# Editing an antibody against a winged helix-turn-helix protein

The target was a winged helix-turn-helix domain-containing protein from Eubacteriales, possibly just one domain of it.

Target sequence: MTHHEFAVLAYLARHPGWVFSASQIYEAVWDRDGEHCGTAVASVISQIRRKLTPDTPKGGYIRTVLGSGYKFESVI

Starting antibody Fv, numbered sequentially along each chain: VH: QVQLVQSGAEVKKPGASVKVSCKASGYTLDVFIEHWVRQAPGQGLEYMGWILSLLAMTNYAQKFQGRVTMTRDTSISTVYMEVRRLRSDDTAVYYCATMQQGLRVWGQGTLVTVSS VL: DIVMTQSPSSLSASVGDRVTITCRASQNIGIMLHWYQHEPGKAPKLLIYAANNLAGGVTSRFSGSGSGTDFTLTISTLQPEDFATYYCLQGKGITDTFGGGTKVDIK

Predicted complex (target, then binder):
Amino acid sequence: MTHHEFAVLAYLARHPGWVFSASQIYEAVWDRDGEHCGTAVASVISQIRRKLTPDTPKGGYIRTVLGSGYKFESVI
Amino acid sequence: QVQLVQSGAEVKKPGASVKVSCKASGYTLDVFIEHWVRQAPGQGLEYMGWILSLLAMTNYAQKFQGRVTMTRDTSISTVYMEVRRLRSDDTAVYYCATMQQGLRVWGQGTLVTVSS
Amino acid sequence: DIVMTQSPSSLSASVGDRVTITCRASQNIGIMLHWYQHEPGKAPKLLIYAANNLAGGVTSRFSGSGSGTDFTLTISTLQPEDFATYYCLQGKGITDTFGGGTKVDIK
Repeated sequence: MTHHEFAVLAYLARHPGWVFSASQIYEAVWDRDGEHCGTAVASVISQIRRKLTPDTPKGGYIRTVLGSGYKFESVI
Repeated sequence: QVQLVQSGAEVKKPGASVKVSCKASGYTLDVFIEHWVRQAPGQGLEYMGWILSLLAMTNYAQKFQGRVTMTRDTSISTVYMEVRRLRSDDTAVYYCATMQQGLRVWGQGTLVTVSS
Repeated sequence: DIVMTQSPSSLSASVGDRVTITCRASQNIGIMLHWYQHEPGKAPKLLIYAANNLAGGVTSRFSGSGSGTDFTLTISTLQPEDFATYYCLQGKGITDTFGGGTKVDIK
């Protein structure tokens, strides 16, 4: 697991059920302005999902909340 | 119901190590973060670090880097916290805690006494 | 680590008083601030999570407010069972940090 993958997973998992926008995740983990951050965050989220639940459609523990962002689901 | 049950009190000499267990029930250990907090006599609450059992991911407060190790055994739903090179100022009650939306569920505490 | 400055460190009040306790964070933590009640010999008890949400089973005499760096815990009508030490905890950083605590003594 890469440094950014670890940091994104830890950020989400420490706040289960909270929805974070891509810009909120980027600013928290990359420690800089989140402008145009959507691709970077989505790529990292995709890698985390593949490593945690490769057989689960739509990412298992990390859920996309359409129009809002991502959350960690502690109950699957 | 969610429960955390900790191992019993320990008395240690300076320089030794202590390993406190925290057994979880009523939830899946893998997907929750367990936090460790201590309180020395006459002091406030002090955050030590956390473990996510899913990948054995850990992070420690800077004060404890290099002296504390957190591990888990998911087959018995248990997390462990070890403090090495104990000093007298490590005398404290140690708590594990978990659950979403703050630290809602706490273990009963484990008194660790470090004395010569 | 994010530093939490809690004040006052102690106070004395009478049953029925309104009590306020504050925490200030060293950086913006949004609403990722929790409040705990702690009595000697017991585990801490969560009162308020995410700045202003009452935890399950907690009396509505407790309330929280604030965002960013400045947060307040309020006990609207102090009761004898509220004699305890209160702590804030920030959850924004990679590790959490407690405030220094506020001991509430009943006159």

Every structure here was computed, and every reported effect rests on a model's assessment of the interface, not on measurement.

## Step 1: heavy T58Y + light I94W

Heavy T58, in CDR-H2, grazed target F6, while light I94, in CDR-L3, made a backbone hydrogen bond to target R14. The variant ranked lower than the starting design, our initial baseline. Heavy Y58 found no steady partner. Light W94 packed against target A10 and Y11 but lost the hydrogen bond, and CDR-H2 shed some packing, perhaps displaced by the added bulk.

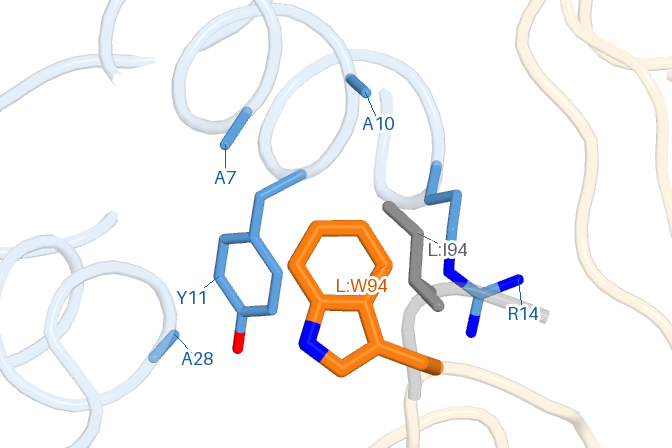
Light I94W near target A10, Y11 and R14, with the old side chain gray, the new one orange and target residues blue. In every panel, a dashed line is a polar contact in that particular model; some don't hold up in repeat predictions, and the text doesn't count them.

## Step 2: heavy I33V + light G91S

Heavy I33, in CDR-H1, lay against target A13 and R14, and light G91 hydrogen-bonded through the backbone to target H15. The pair was predicted to strengthen binding and became the baseline. Valine preserved the packing. Serine added a backbone bond to target R14 and another hydrogen bond to H15, so its small polar side chain was the likelier contributor.

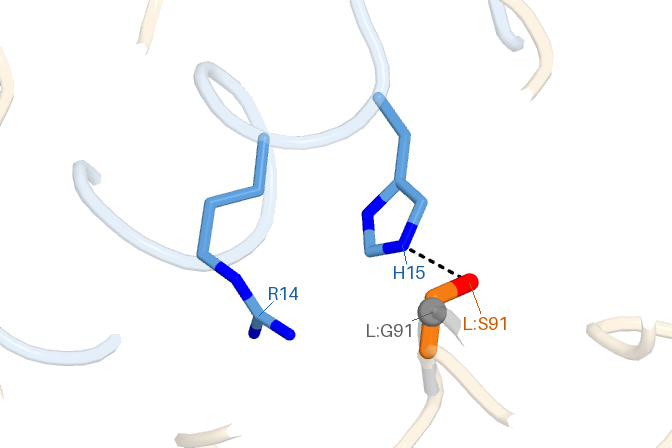
Light G91S with target R14 and H15.

## Step 3: heavy Q100N + light G93S + T95K + D96G

Heavy Q100, in CDR-H3, rested on target P16. The light residues all met target R14: G93 by a backbone hydrogen bond, T95 glancingly and D96 by a salt bridge. This combination ranked far lower. Light S93 kept its bond and K95 remained marginal, but heavy N100 hardly reached the proline and light G96 lost contact. Removing the arginine's negative partner while adding a positive charge nearby probably hurt.

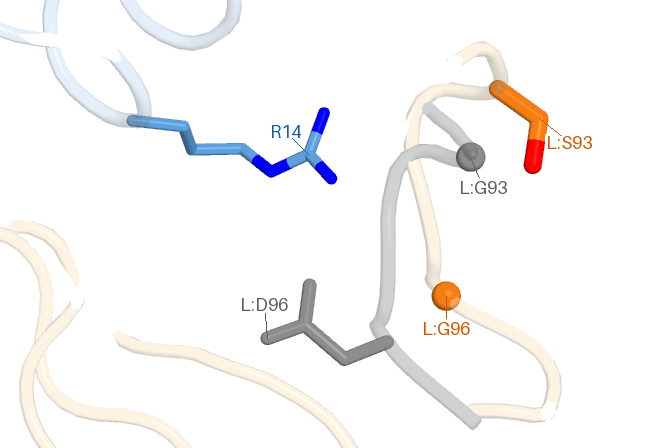
Light G93S + D96G with target R14.

## Step 4: heavy L52R + light T95I

Heavy L52, in CDR-H2, packed against target A13, and light T95 skimmed target R14. The edits were predicted to be strongly deleterious. The model could not place the antibody confidently, leaving no new contacts to interpret. A long, charged arginine may have fitted poorly against that nonpolar patch of helix.

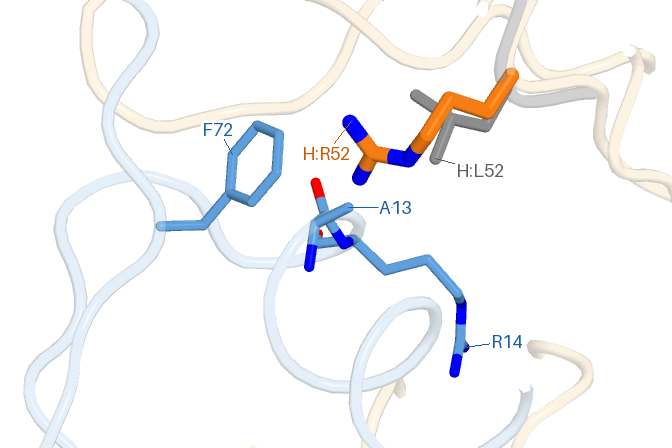
Heavy L52R, laid onto the earlier design's pose, with target A13, R14 and F72.

## Step 5: heavy T58I + Q100L + Q101R + light G93S

Heavy T58 and Q101 brushed target F6 and W18, respectively. Heavy Q100 packed on target P16, and light G93 had its backbone bond to target R14. The predicted effect was neutral, so the baseline stayed. Heavy I58 and L100 made only faint contacts, and R101 no steady one. Heavy M99 took over the proline, possibly compensating. Light S93 again kept its bond, making it an unlikely culprit in step 3.

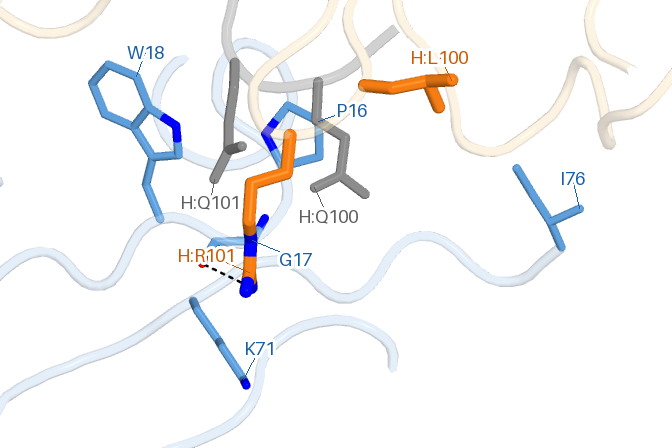
Heavy Q100L + Q101R near target P16, W18 and I76.

## Step 6: heavy Q101D + G102F

In CDR-H3, heavy Q101 only just reached target W18, and heavy G102 had no steady contact. This variant ranked higher, and both edits were carried forward. Heavy D101 remained peripheral, while F102 packed against target H15. An aromatic ring supplying surface where glycine offered none plausibly explained the gain, even though heavy Q100 lost its packing on target P16.

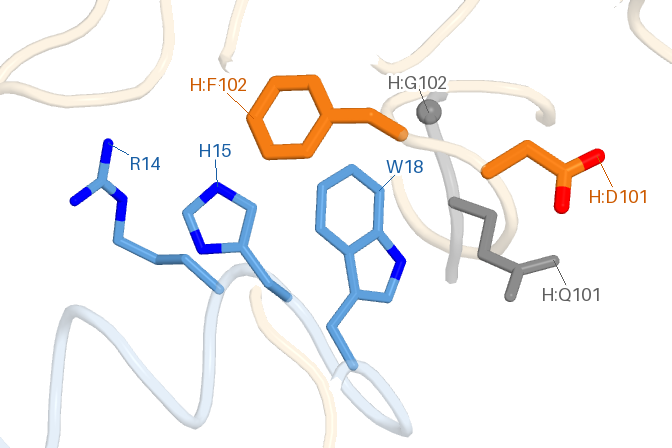
Heavy Q101D + G102F with target R14, H15 and W18.

## Step 7: light Q27T + S91D

Light Q27, in CDR-L1, hydrogen-bonded to target D31. Light S91 bonded to target R14 and H15 and packed against the histidine. Binding was predicted to weaken. Light T27 lost its partner, and D91 held the histidine but lost the backbone bond to the arginine. Either loss could have mattered, despite new backbone bonds from light K92 and I94.

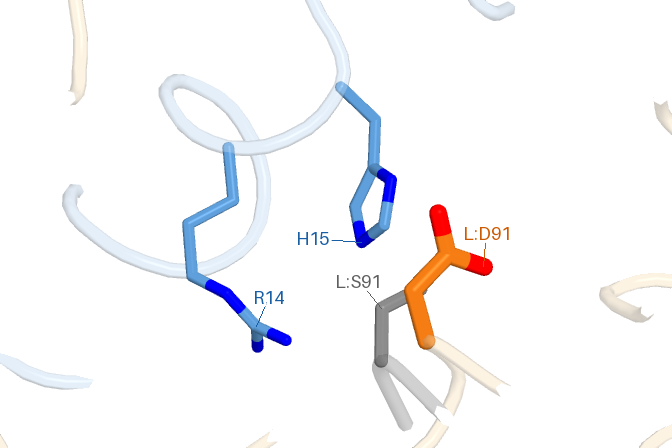
Light S91D with target R14 and H15.

## Step 8: light A50G + S91A

Light A50, in CDR-L2, sat against target W18, while light S91 engaged target R14 and H15. The variant was predicted to bind much more weakly, and its pose shifted. Light G50 scarcely touched the tryptophan, and A91 retained only a backbone bond to the histidine. Deleting a methyl and a hydroxyl apparently loosened the hold on this target loop.

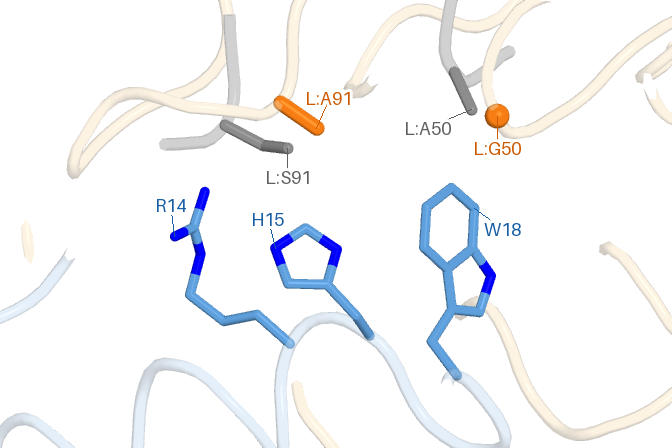
Light A50G + S91A with target R14, H15 and W18.

## Step 9: heavy L52N + L55R

These CDR-H2 leucines made hydrophobic contacts, heavy L52 with target A13 and heavy L55 with target L52. The result ranked far below the baseline. No reliable pose emerged, so contacts could not explain it, but as in step 4, a polar replacement at heavy 52 accompanied the drop.

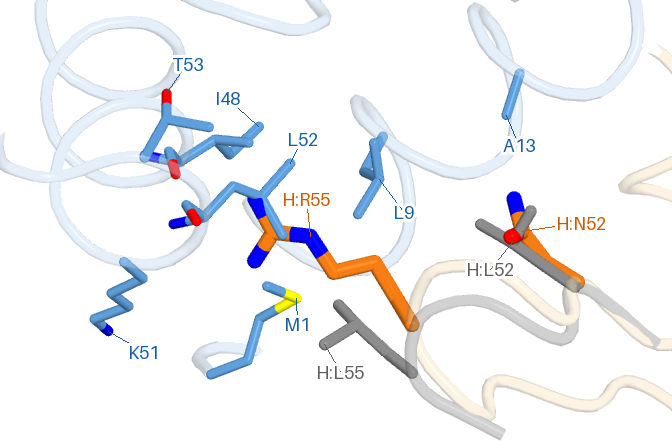
Heavy L52N + L55R, laid onto the earlier design's pose, with target M1, A13 and L52.

## Step 10: heavy M57S + light S91N + G93D + I94Y

Heavy M57, in CDR-H2, covered target F6, L9 and A10. Light S91 bonded to target R14 and H15, light G93 bonded to R14, and light I94 lightly touched the target's first helix. Together the edits were predicted to weaken binding sharply. Light D93 kept its bond and Y94 packed on target A7. However, heavy S57 gave up most of methionine's hydrophobic cover, and light N91 lost the bond to target R14. Both losses probably contributed.

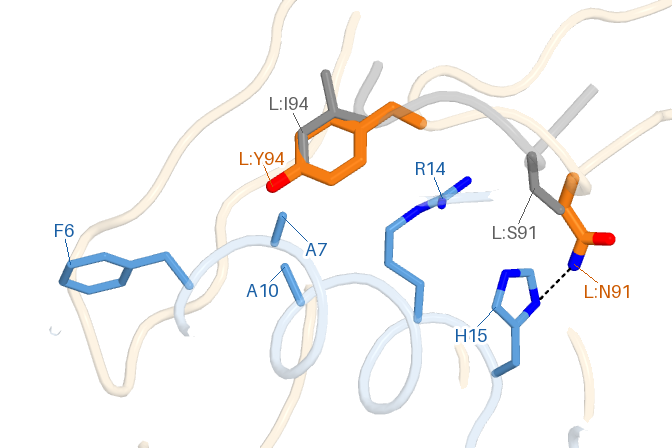
Light S91N + I94Y with target A7, R14 and H15.

## Step 11: heavy V31N + T58V

Heavy V31, in CDR-H1, packed against target Y61 and S74, and heavy T58 grazed target F6. The ranking was essentially unchanged, and neither edit was kept. Heavy N31 merely brushed target Y61, F72 and V75, while V58 stayed marginal. The original valine's packing therefore seemed dispensable.

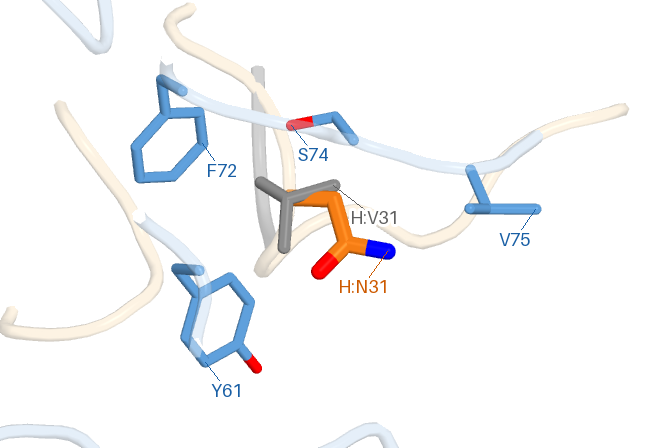
Heavy V31N with target Y61, F72, S74 and V75.

## Step 12: heavy F32L + L52F

Heavy F32, in CDR-H1, contacted target P16 and S74, and heavy L52 contacted target A13. This pair was predicted to be neutral, leaving the baseline in place. Heavy L32 lost contact, whereas F52 spread across target L9, A13 and F72. The changes may have cancelled out, and heavy 52 appeared to tolerate a larger hydrophobic group.

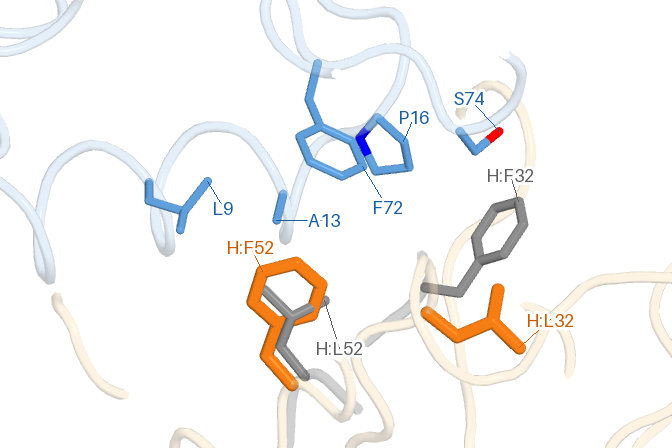
Heavy F32L + L52F with target L9, A13, P16, F72 and S74.

## Step 13: heavy F32Y + L54Y + light Y49Q + I94F

Heavy F32 packed on target P16 and S74, heavy L54 on target Y61, and the light framework residue Y49 on target W18. Light I94 skimmed the target's first helix. The set ranked far lower. Heavy Y32 added a hydrogen bond to target S74, and heavy Y54 moved to target L52 and T56. Light Q49 still met target W18, and light F94 packed on target A7. These contacts did not explain the drop, although an aromatic at light 94 had again accompanied one.

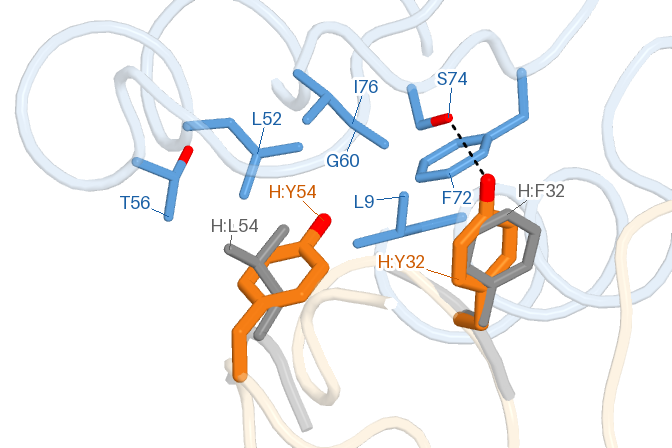
Heavy F32Y + L54Y with target L52, T56 and S74.

## Step 14: heavy D30A + V31G + M99W + light K92F

Heavy D30 and M99 had no steady contacts. Heavy V31 lay against target Y61 and S74, and light K92 against target A28. The variant was predicted to bind more tightly and became the baseline. Heavy A30 brushed target Y61, and G31 formed a backbone hydrogen bond to target S74. Heavy W99 packed on target P16, and light F92 on target A28. Glycine may have allowed a closer approach while the rings added nonpolar surface, but no edit was tested alone.

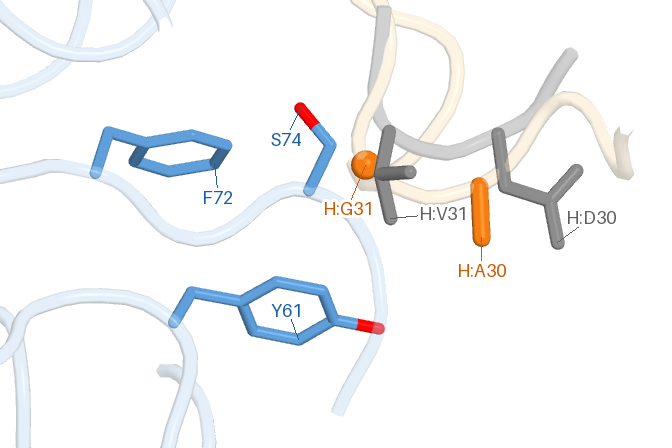
Heavy D30A + V31G with target Y61, F72 and S74.

## Step 15: heavy L54F + light D96Y

Heavy L54 packed against target L52 and Y61, and light D96 formed the salt bridge with target R14. The prediction was strongly deleterious. Heavy F54 kept both partners. Light Y96 packed on the arginine and hydrogen-bonded to its backbone but carried no charge. As in step 3, the missing salt bridge was the leading suspect.

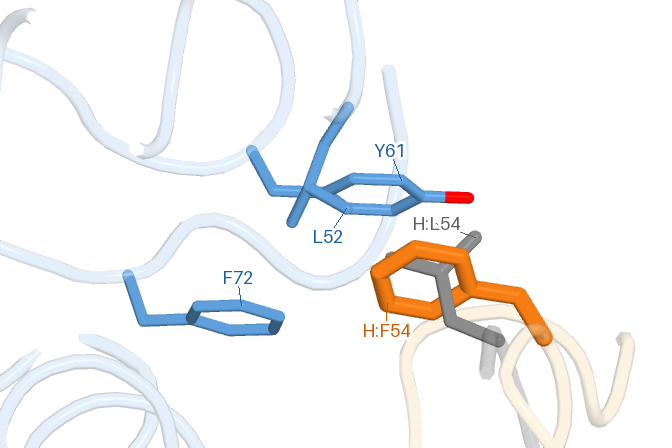
Heavy L54F with target L52, Y61 and F72.

## Step 16: heavy L54V + M57S + light I31V + N53L

Heavy L54 touched target L52 and Y61, and heavy M57 spanned target F6, L9 and A10. Light I31 and N53 had no steady contacts. This design ranked lower. Heavy V54 retained only target Y61 and heavy S57 only target F6, while the light replacements stayed clear of the target. The shorter heavy side chains probably left hydrophobic surface uncovered.

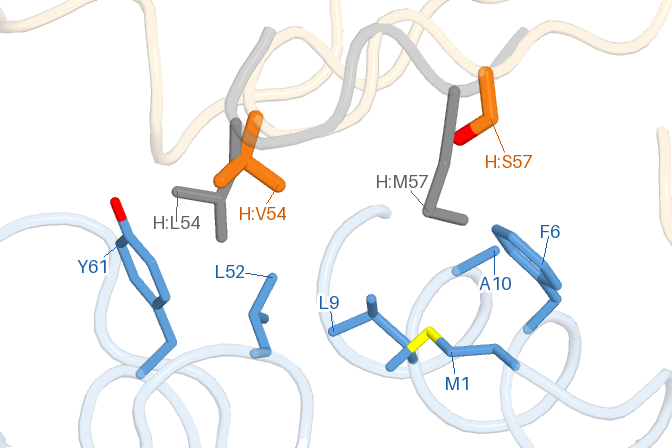
Heavy L54V + M57S with target F6, L9, A10, L52 and Y61.

## The final design

The step 14 design was the overall best, ranking far higher than the start with a confidently predicted interface. It carried heavy D30A + V31G + I33V + M99W + Q101D + G102F and light G91S + K92F.

Final sequence: VH: QVQLVQSGAEVKKPGASVKVSCKASGYTLAGFVEHWVRQAPGQGLEYMGWILSLLAMTNYAQKFQGRVTMTRDTSISTVYMEVRRLRSDDTAVYYCATWQDFLRVWGQGTLVTVSS VL: DIVMTQSPSSLSASVGDRVTITCRASQNIGIMLHWYQHEPGKAPKLLIYAANNLAGGVTSRFSGSGSGTDFTLTISTLQPEDFATYYCLQSFGITDTFGGGTKVDIK

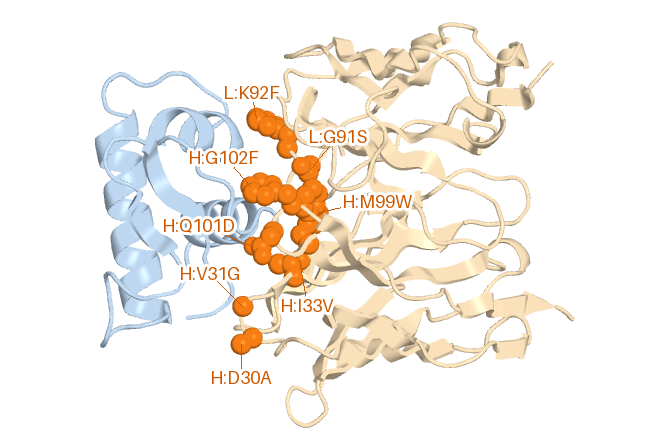
The final complex, with the target pale blue, the binder pale orange and side chains that differ from the start as orange spheres.

## What this target wanted

The predictions favored a polar anchor on target R14 and H15: an acidic light D96, a small hydroxyl-bearing light S91 and a backbone bond from light 93. Alongside it, they favored hydrophobic heavy W50, L52, L54, L55 and M57 covering target F6, L9, A10, A13, L52 and Y61.

Target loop residues P16 to W18 suited the aromatic heavy W99 and F102, with light Y49 and A50 against the tryptophan. Light F92 on target A28 and heavy G31 beside target S74 completed the favored arrangement.

Although edits always came in combination, the predictions argued against removing the charge at light 96, replacing light S91, putting aromatics at light 94, making heavy 52 polar, resizing heavy L54 or shortening heavy M57.